# Reading a Helical Interface: What a Minibinder Needs on an Ea22-like Protein

The target is an ead/Ea22-like family protein from the Enterobacter cloacae complex, and the sequence shown may be one domain of it.

Target sequence: MSSIDKQALREAALEADEALQIMKSDIEANPGHVDSINAFYSLLSPKSVLALLDELEAVQTVSAARLVAIDTTHKMFQRERDRAEKAEKRVAELEVLARGVKQFSEFQICHYGATEDYAKGYIDCQNNYNKVLFAAAGKGE

The binder is a 64-residue minibinder whose two helices, helix 1 and helix 2, both face the target.

Starting binder sequence: SMSPEEATQVLTDILRKFAAELREAAEKYRQAKSGKALDQLVERFFQIGRDFVQSLIEFLRANQ

Here is the predicted structure of the unmutated complex.
Amino acid sequence: MSSIDKQALREAALEADEALQIMKSDIEANPGHVDSINAFYSLLSPKSVLALLDELEAVQTVSAARLVAIDTTHKMFQRERDRAEKAEKRVAELEVLARGVKQFSEFQICHYGATEDYAKGYIDCQNNYNKVLFAAAGKGE
Amino acid sequence: SMSPEEATQVLTDILRKFAAELREAAEKYRQAKSGKALDQLVERFFQIGRDFVQSLIEFLRANQ
């Protein structure tokens, strides 16, 4: 705790309280407004600002800890987002390779002497399977 | 939010402005020679208090 910083604040609070007491004394000379002024000012205590500072320091200590935790959490979230993006790119790359393997197998079936009818049936099966995989991959992003 | 040093300085400034304005208004009140001048100074006392409270509210809002 900085005693110099708090000393200036304590001095200011005492100065304000003294000014308030002087005002209360001075308005007694013309009492027509004393009750209304005192009712309004009864809610004010310049000395209570010292208690407000103590509460603020406690909150700021907790707030500083929360800011560090927020920054740490943000950095962790950025790392997890980067990992998710790399995983999505890898999934996309594997899907491209899977399409290529399917089409290569389709070409091999046709060139292995299989009849056109057999090759078309096998290709239709693979195409339907790949449509299911594309739908699932799009959902699972 | 403010550092503790900034918060302390802001509160110090609010308190010193309040004290200075109140002392000035109180001195004028003692010296006032007409009911009109006294009525204006009573309104000044209310304004000084309102400004002080408003400054504290703004300080608290800035540090939430």

The site is mostly helical. Target residues such as L9, A12, A16, M23, I37, V49 and L53 offer greasy surface, while D5, E15 and D26 add negative charge. H33, N30 and Y41 bring polar groups, and M1, N30 and L44 lie in loops.

Structures and outcomes alike are computed, not measured: each effect on binding is judged from how a structure prediction model scores the interface. Whether any of these designs really binds is unknown.

Each step makes one or more swaps in the parent, the best design so far. A design that beats its parent takes over that role.

## Step 1: F46W

Binder residue F46 sits on helix 2 and packs against the target's S36, I37 and F40. What happens if this aromatic ring becomes the larger tryptophan?

Result: Predicted affinity decreases, and the parent stays. F46 has a clear place among those three target residues, but the model does not position W46 reliably enough to read new contacts. One inference is that the bulkier side chain fits this patch less easily.

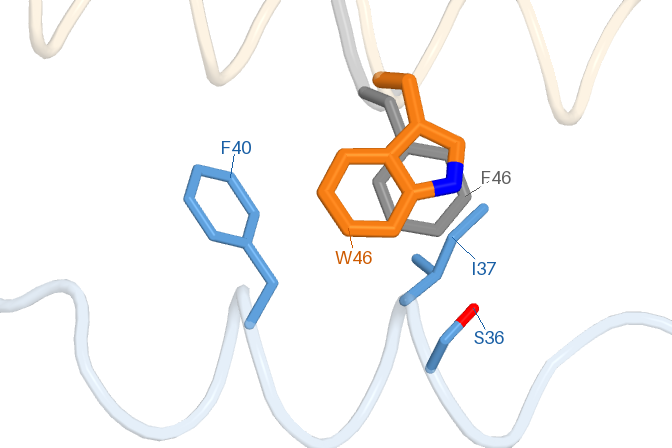
Close-up of F46W, with the old side chain in gray, the new one in orange and the target's S36, I37 and F40 in blue. Only one of the repeated predictions is pictured each time, with dashes for its possible hydrogen bonds; the text counts only contacts that most of the models share.

## Step 2: L38Q

L38, at the binder's helix 2, packs on target residue N30. Does a polar glutamine suit this spot better than a greasy leucine?

Result: Predicted binding is improved, and L38Q becomes the parent. Q38 itself makes only marginal contact with the target's N30 and H33. Nearby, binder Y29 moves from N30 to H33, packing on it and hydrogen-bonding to it, while L11 loses its packing on target L53. Glutamine's polarity probably suits these polar neighbors better than leucine does.

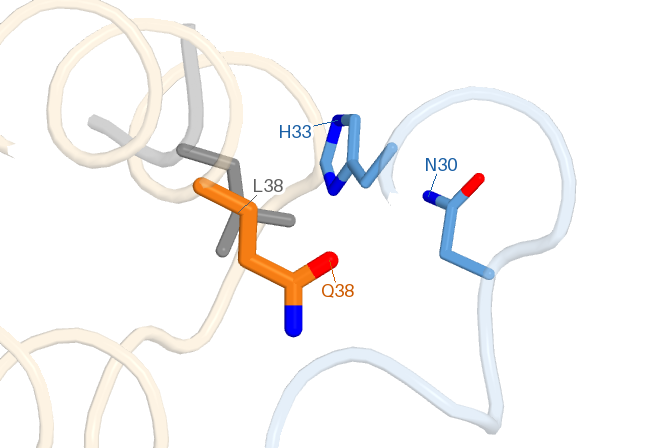
Close-up of L38Q beside the target's N30 and H33.

## Step 3: G49D

G49 lies on the binder's helix 2, where its backbone hydrogen-bonds to target Y41. Can this position take a charged side chain?

Result: The swap is strongly disfavored by the calculation, so the parent is kept. D49 packs on the target's F40 and hydrogen-bonds to S42, but the backbone bond to Y41 is gone. Elsewhere, binder R16 loses its salt bridge with E15, and F18 gives up A16 and Y41 for L20. A likely reason is that glycine leaves room here that aspartate fills.

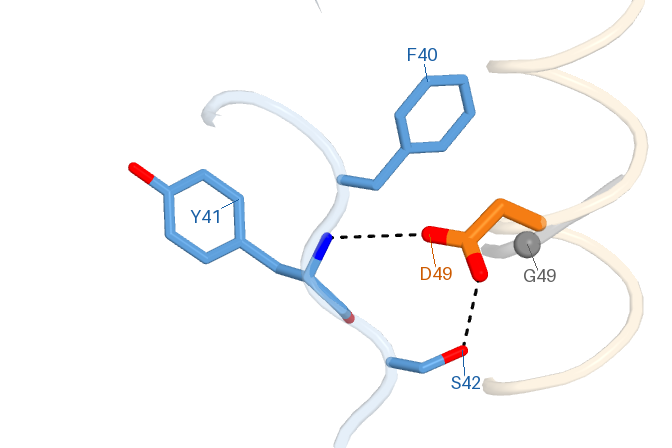
Close-up of G49D, showing the target's F40, Y41 and S42.

## Step 4: Y29I, R30L, I48E, F52E

Two swaps fall on helix 1. Y29 packs on the target's D26, I27 and H33 and hydrogen-bonds to H33; R30 packs on D26 and forms a salt bridge with it. The other two fall on helix 2, where I48 lightly meets Y41 and F52 packs on L44. What if the first pair turns greasy and the second acidic?

Result: Predicted affinity decreases sharply; the parent does not change. None of the four new side chains is placed with confidence. Isoleucine and leucine cannot replace the hydrogen bond and salt bridge, which may contribute, but four swaps made together cannot be ranked.

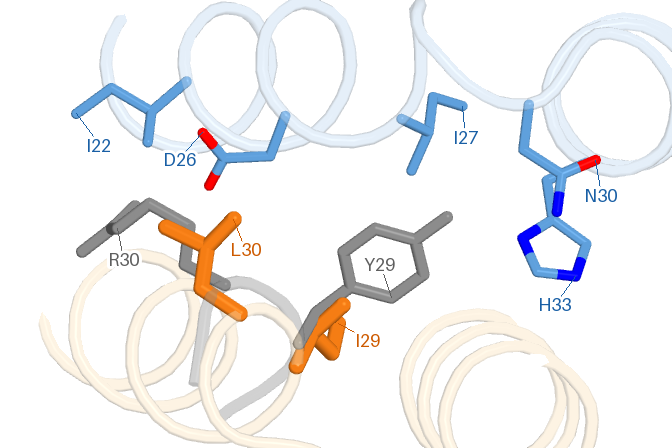
Close-up of Y29I and R30L laid onto the earlier design's pose, with the target's I22, D26, I27, N30 and H33.

## Step 5: F59D

F59 is near the end of the binder's helix 2 and has no steady contact with the target in the current parent. Does it matter if this ring becomes an acid?

Result: It does, by the model's reckoning: predicted binding is reduced, and F59 remains. D59 has no steady target contact either, so the contacts do not explain the loss.

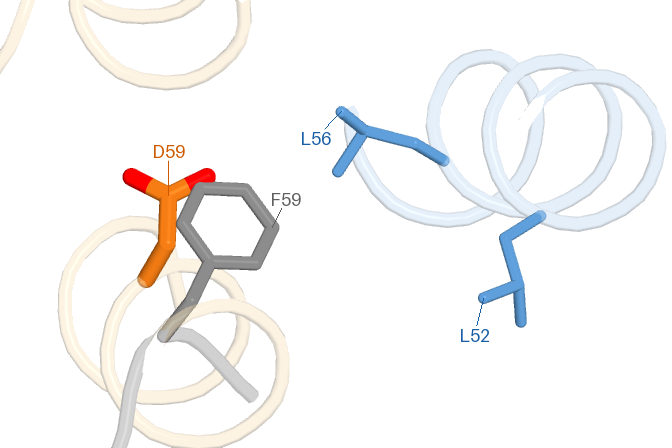
Close-up of F59D near the target's L52 and L56.

## Step 6: E5I

E5, at the start of the binder's helix 1, lies near target D5, which carries the same negative charge. Would a neutral, greasy isoleucine be an advantage?

Result: Predicted binding is essentially unchanged, and the parent stays. I5 touches target D5 as lightly as E5 did, though binder L11 regains its packing on L53. Removing the like charge may count for little because the contact is so slight.

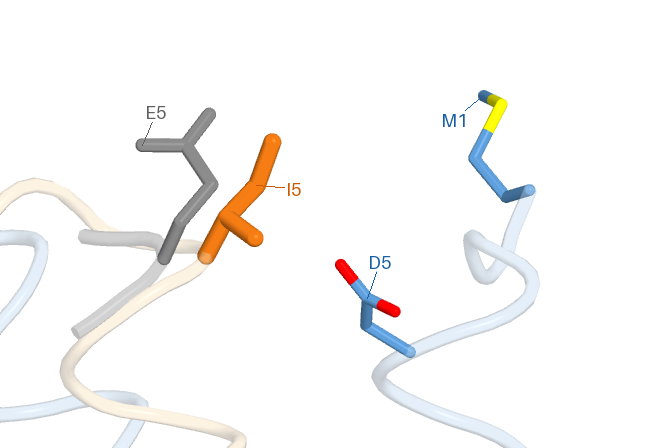
Close-up of E5I, with the target's M1 and D5.

## Step 7: F45L

F45 on helix 2 packs on the target's M23 and I37, and its backbone hydrogen-bonds to Y41. Is leucine, also greasy but smaller and not aromatic, an adequate stand-in?

Result: Predicted affinity decreases by a large margin, so F45 is retained. L45 keeps M23 and the backbone bond but loses I37. Around it, binder Y29 trades its hydrogen bond with H33 for contacts with N30, and F52 lets go of L44. The smaller side chain probably fills this greasy pocket less well.

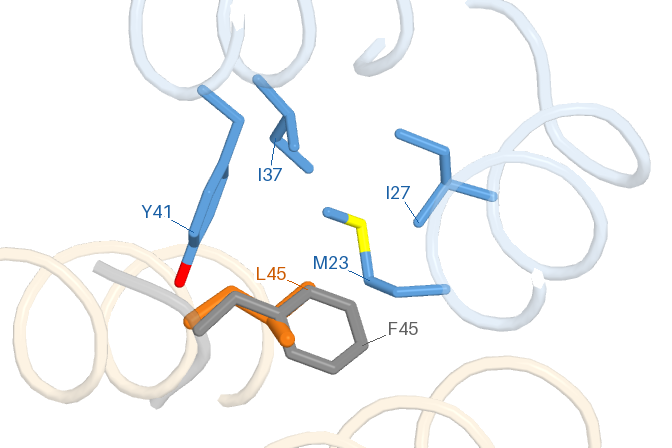
Close-up of F45L among the target's M23, I27, I37 and Y41.

## Step 8: Y29A

Y29 on the binder's helix 1 packs on the target's D26, I27 and H33 and hydrogen-bonds to H33. How much rests on this one side chain?

Result: A great deal, it seems, as alanine is strongly disfavored by the calculation and the parent stands. A29 has no reliably modelled position. It also lacks both the ring and the hydroxyl, so losing the packing and the hydrogen bond is a reasonable explanation. This swap is made alone, so the loss belongs to position 29.

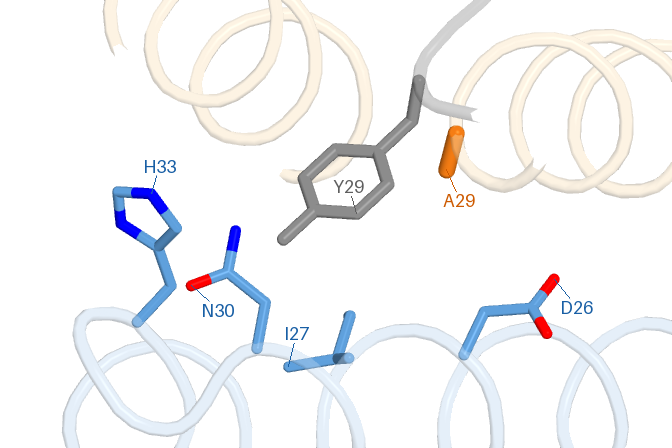
Close-up of Y29A, showing the target's D26, I27, N30 and H33.

## Step 9: E5P, R16N, F52G, F59L

On helix 1, E5 lightly meets target D5, while R16 packs on A12 and pairs with E15 in a salt bridge. On helix 2, F52 packs on L44 and F59 has no steady target contact. What do proline, asparagine, glycine and leucine do in their places?

Result: Predicted binding is greatly reduced, and the parent remains. No new side chain has a dependable placement. Proline tends to disrupt helices, asparagine lacks arginine's charge and glycine lacks a side chain, so several causes are plausible and none is isolated.

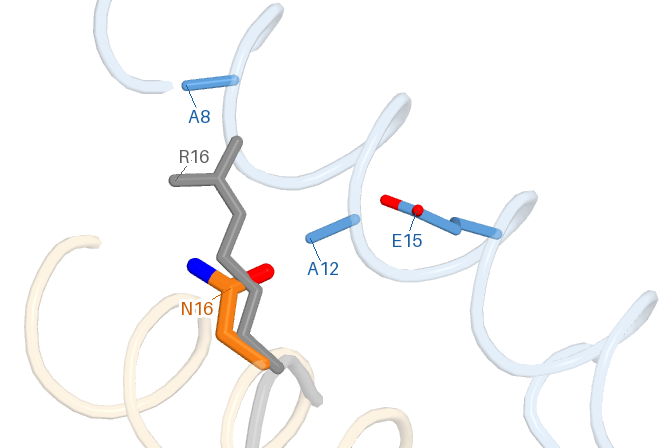
Close-up of R16N, with the target's A8, A12 and E15.

## Step 10: R16A, D39S

R16 again contacts the target's A12 and E15, this time facing a swap to alanine. D39, on the binder's helix 2, hydrogen-bonds to H33 and becomes serine. Can the interface spare both charges?

Result: The pair is strongly disfavored by the calculation, leaving the parent in place. Neither A16 nor S39 is confidently positioned. Alanine cannot form the salt bridge with E15, a likely part of the loss, but the share due to D39S is unknown.

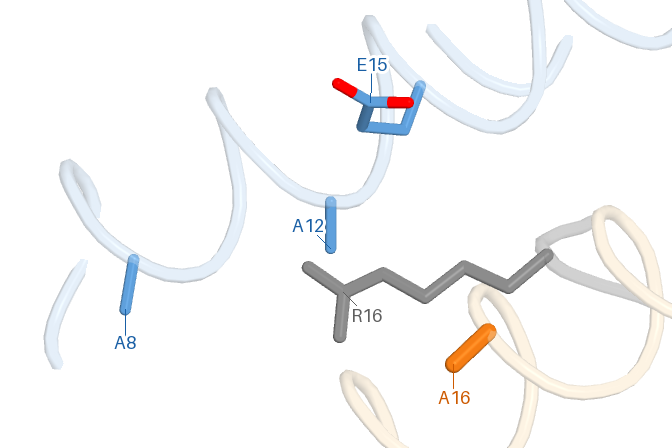
Close-up of R16A, showing the target's A8, A12 and E15.

## Step 11: R23F, I48W

R23 on helix 1 packs on target A19 and forms a salt bridge with E18. I48 on helix 2 makes only light contact with Y41. Do two large aromatic rings make better use of these positions?

Result: Predicted affinity decreases markedly, and neither swap is kept. Both rings find partners: F23 packs on the target's A19 and I22, W48 on Y41 and P46. Yet the salt bridge to E18 disappears, R16 loses its own with E15, L15 leaves V49 and F18 leaves Y41. New greasy contact probably does not repay the lost charge pairing, though the two swaps cannot be separated.

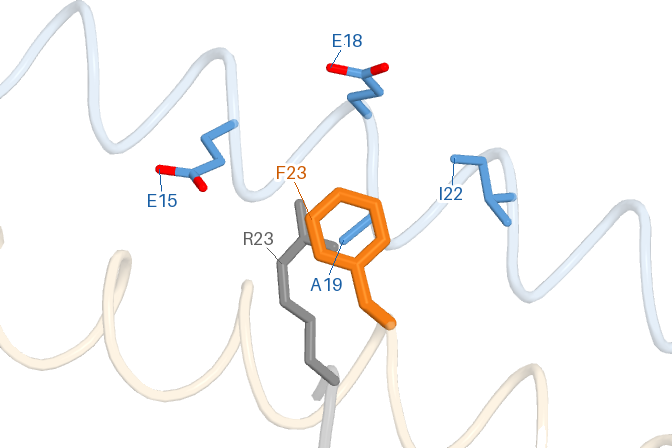
Close-up of R23F near the target's E15, E18, A19 and I22.

## Step 12: L15F, F46I

L15 on the binder's helix 1 packs on the target's A12, A13, P46 and V49. F46 on helix 2 packs on S36, I37 and F40. What if the first gains a ring and the second loses one?

Result: Predicted binding is improved, and the double swap becomes the parent. F15 keeps all of L15's contacts and adds the target's L9 and L50. I46 touches its patch only lightly, while binder L11 regains L53 and V42 gains I37; A26 loses M23. The larger ring at 15 probably covers more greasy surface, but the gain belongs to the pair.

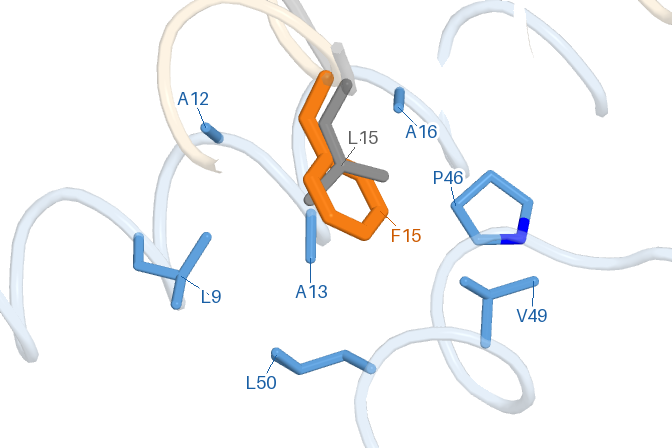
Close-up of L15F among the target's L9, A12, A13, A16, P46, V49 and L50.

## Step 13: Q9K

Q9 is on the binder's helix 1, without steady target contact. Does a positive charge here change anything?

Result: Predicted affinity is about the same, so the parent is unchanged. K9 has no steady target contact either, which fits the flat outcome.

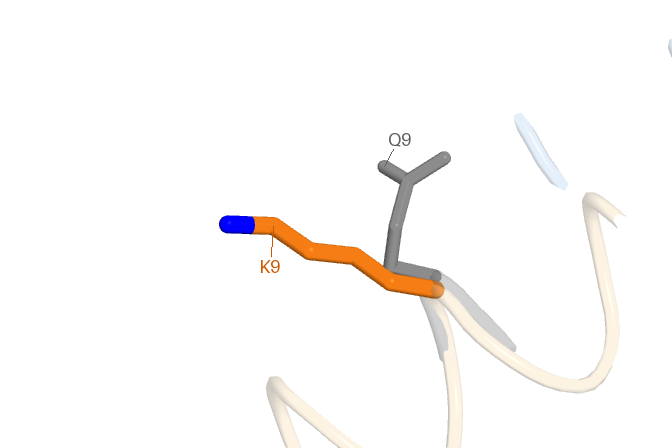
Close-up of Q9K, where no target residue is close enough to be drawn.

## Step 14: L11Y, F15D, R23M, V53L

Three swaps are on helix 1: L11 packs on the target's L9 and L53, F15 sits in its greasy pocket, and R23 pairs with E18. The fourth is on helix 2, where V53 packs on L44. How does the interface take tyrosine, aspartate, methionine and leucine?

Result: Predicted binding is greatly reduced, and the parent holds. The model gives none of the four a trustworthy position. Aspartate puts a charge where the target is greasy, a probable contributor, but the blame cannot be divided.

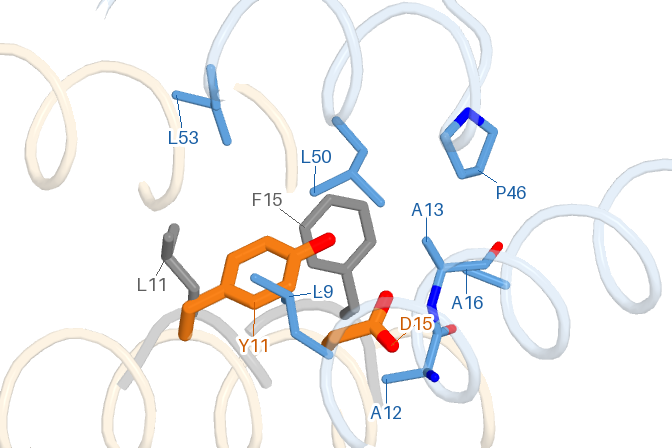
Close-up of F15D and L11Y laid onto the earlier design's pose, with the target's L9, A12, A13, A16, P46, L50 and L53.

## Step 15: Y29F, D39L

Phenylalanine keeps the ring of binder Y29 but drops its hydroxyl. Leucine replaces D39, so both partners that hydrogen-bond to target H33 change at once. Is greasy packing enough here?

Result: The calculation strongly disfavors this pair, and the parent is kept. Neither new side chain is placed reliably. Both lose the ability to hydrogen-bond to H33 through their side chains, which may explain the drop, although neither swap is tested alone here.

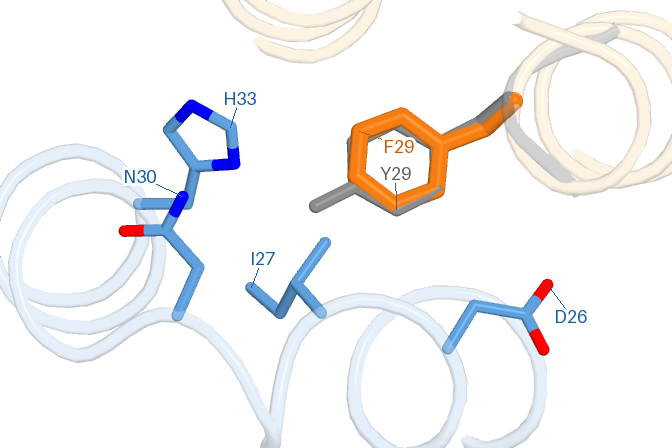
Close-up of Y29F laid onto the earlier design's pose, with the target's D26, I27, N30 and H33.

## Step 16: A19T, R30K

A19 on the binder's helix 1 packs on the target's E15 and A16. R30 packs on D26 and forms a salt bridge with it. What follows from a small polar side chain at 19 and a different positive one at 30?

Result: Predicted binding is practically unchanged, and the parent stays. The side chain of T19 hydrogen-bonds to the backbone of target A16, and K30 still packs on D26 but without the salt bridge. F15 loses V49 and L50, and R16 loses A12. Gains and losses may roughly cancel.

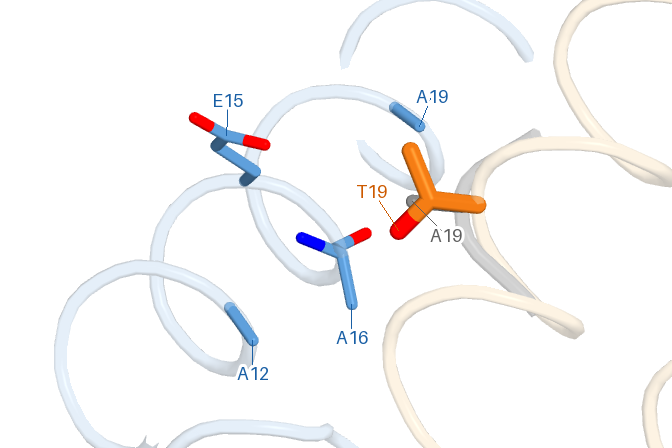
Close-up of A19T, showing the target's A12, E15, A16 and A19.

## Step 17: T8V, Q9K, A19R, F59V

T8 on the binder's helix 1 packs on the target's D5 and L9, Q9 has no steady contact, and A19 packs on E15 and A16. F59 on helix 2 also lacks steady contact. What do valine, lysine, arginine and valine bring?

Result: Predicted affinity increases, and all four swaps carry forward. V8 keeps D5 and L9 and adds M1; K9 comes lightly against D5; R19 still packs on E15 and A16; V59 has no steady contact. F15 gains L53 but gives up L50, L11 loses L9 and R16 loses A12. Greasier contact at 8 and positive charge near acids may both help, but the four are not separated.

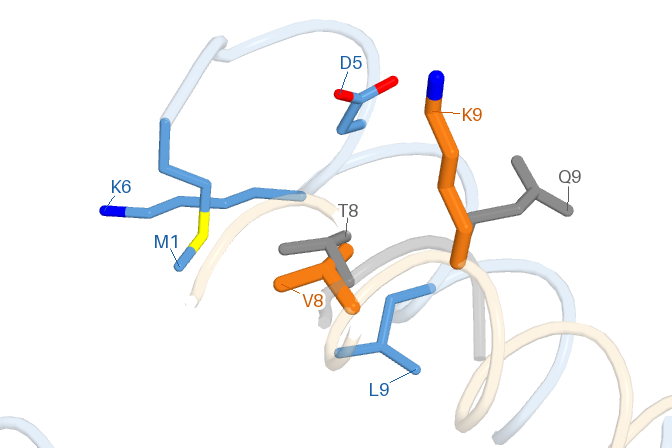
Close-up of T8V and Q9K, with the target's M1, D5, K6 and L9.

## The best design

This last parent is the best overall, and its predicted affinity is far higher than the starting design's. It carries L38Q, L15F, F46I, T8V, Q9K, A19R and F59V.

Final binder sequence: SMSPEEAVKVLTDIFRKFRAELREAAEKYRQAKSGKAQDQLVERFIQIGRDFVQSLIEVLRANQ

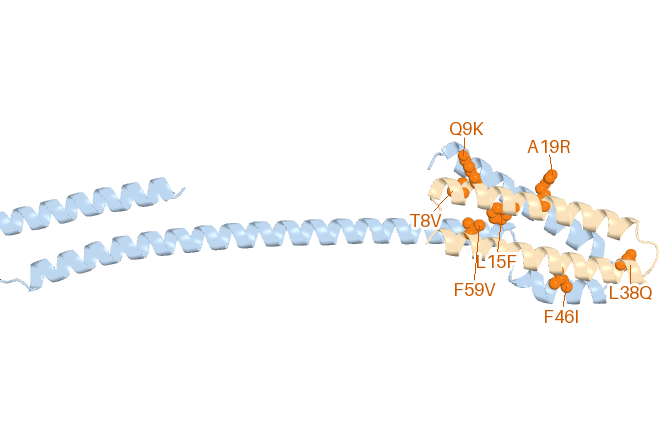
The whole final complex, with the target in pale blue, the binder in pale orange and the side chains that differ from the start as orange spheres.

## What this target wants from a binder

The predictions favor a greasy core along both binder helices. Position 15 appears to suit a large aromatic facing the target's L9, A12, A13, P46 and V49, though L15F is only tested with F46I. Position 45 wants phenylalanine, since leucine alone costs a lot. At 46, tryptophan alone is disfavored, while isoleucine is accepted within a winning pair.

Around that core, polar partners matter. Y29 is the clearest case: alanine alone is costly, and steps that include isoleucine or phenylalanine there also lose heavily. D39 likewise hydrogen-bonds to H33, but its swaps always come with others. At 38, glutamine is favored over leucine on its own.

Positive side chains suit the neighborhood of the target's acids. R16 and R23 are lost only in steps that fall sharply, always alongside other swaps. R30 is less strict, as lysine is tolerated together with A19T. Arginine at 19 and lysine at 9 belong to a winning group, though lysine at 9 does nothing noticeable alone.

The predictions advise against a side chain like aspartate at 49, where glycine's backbone meets Y41, and against acids in greasy regions. Position 59 is a reminder of the limits: aspartate hurts there without any contact to explain it, so a contact list is a guide, not a full account.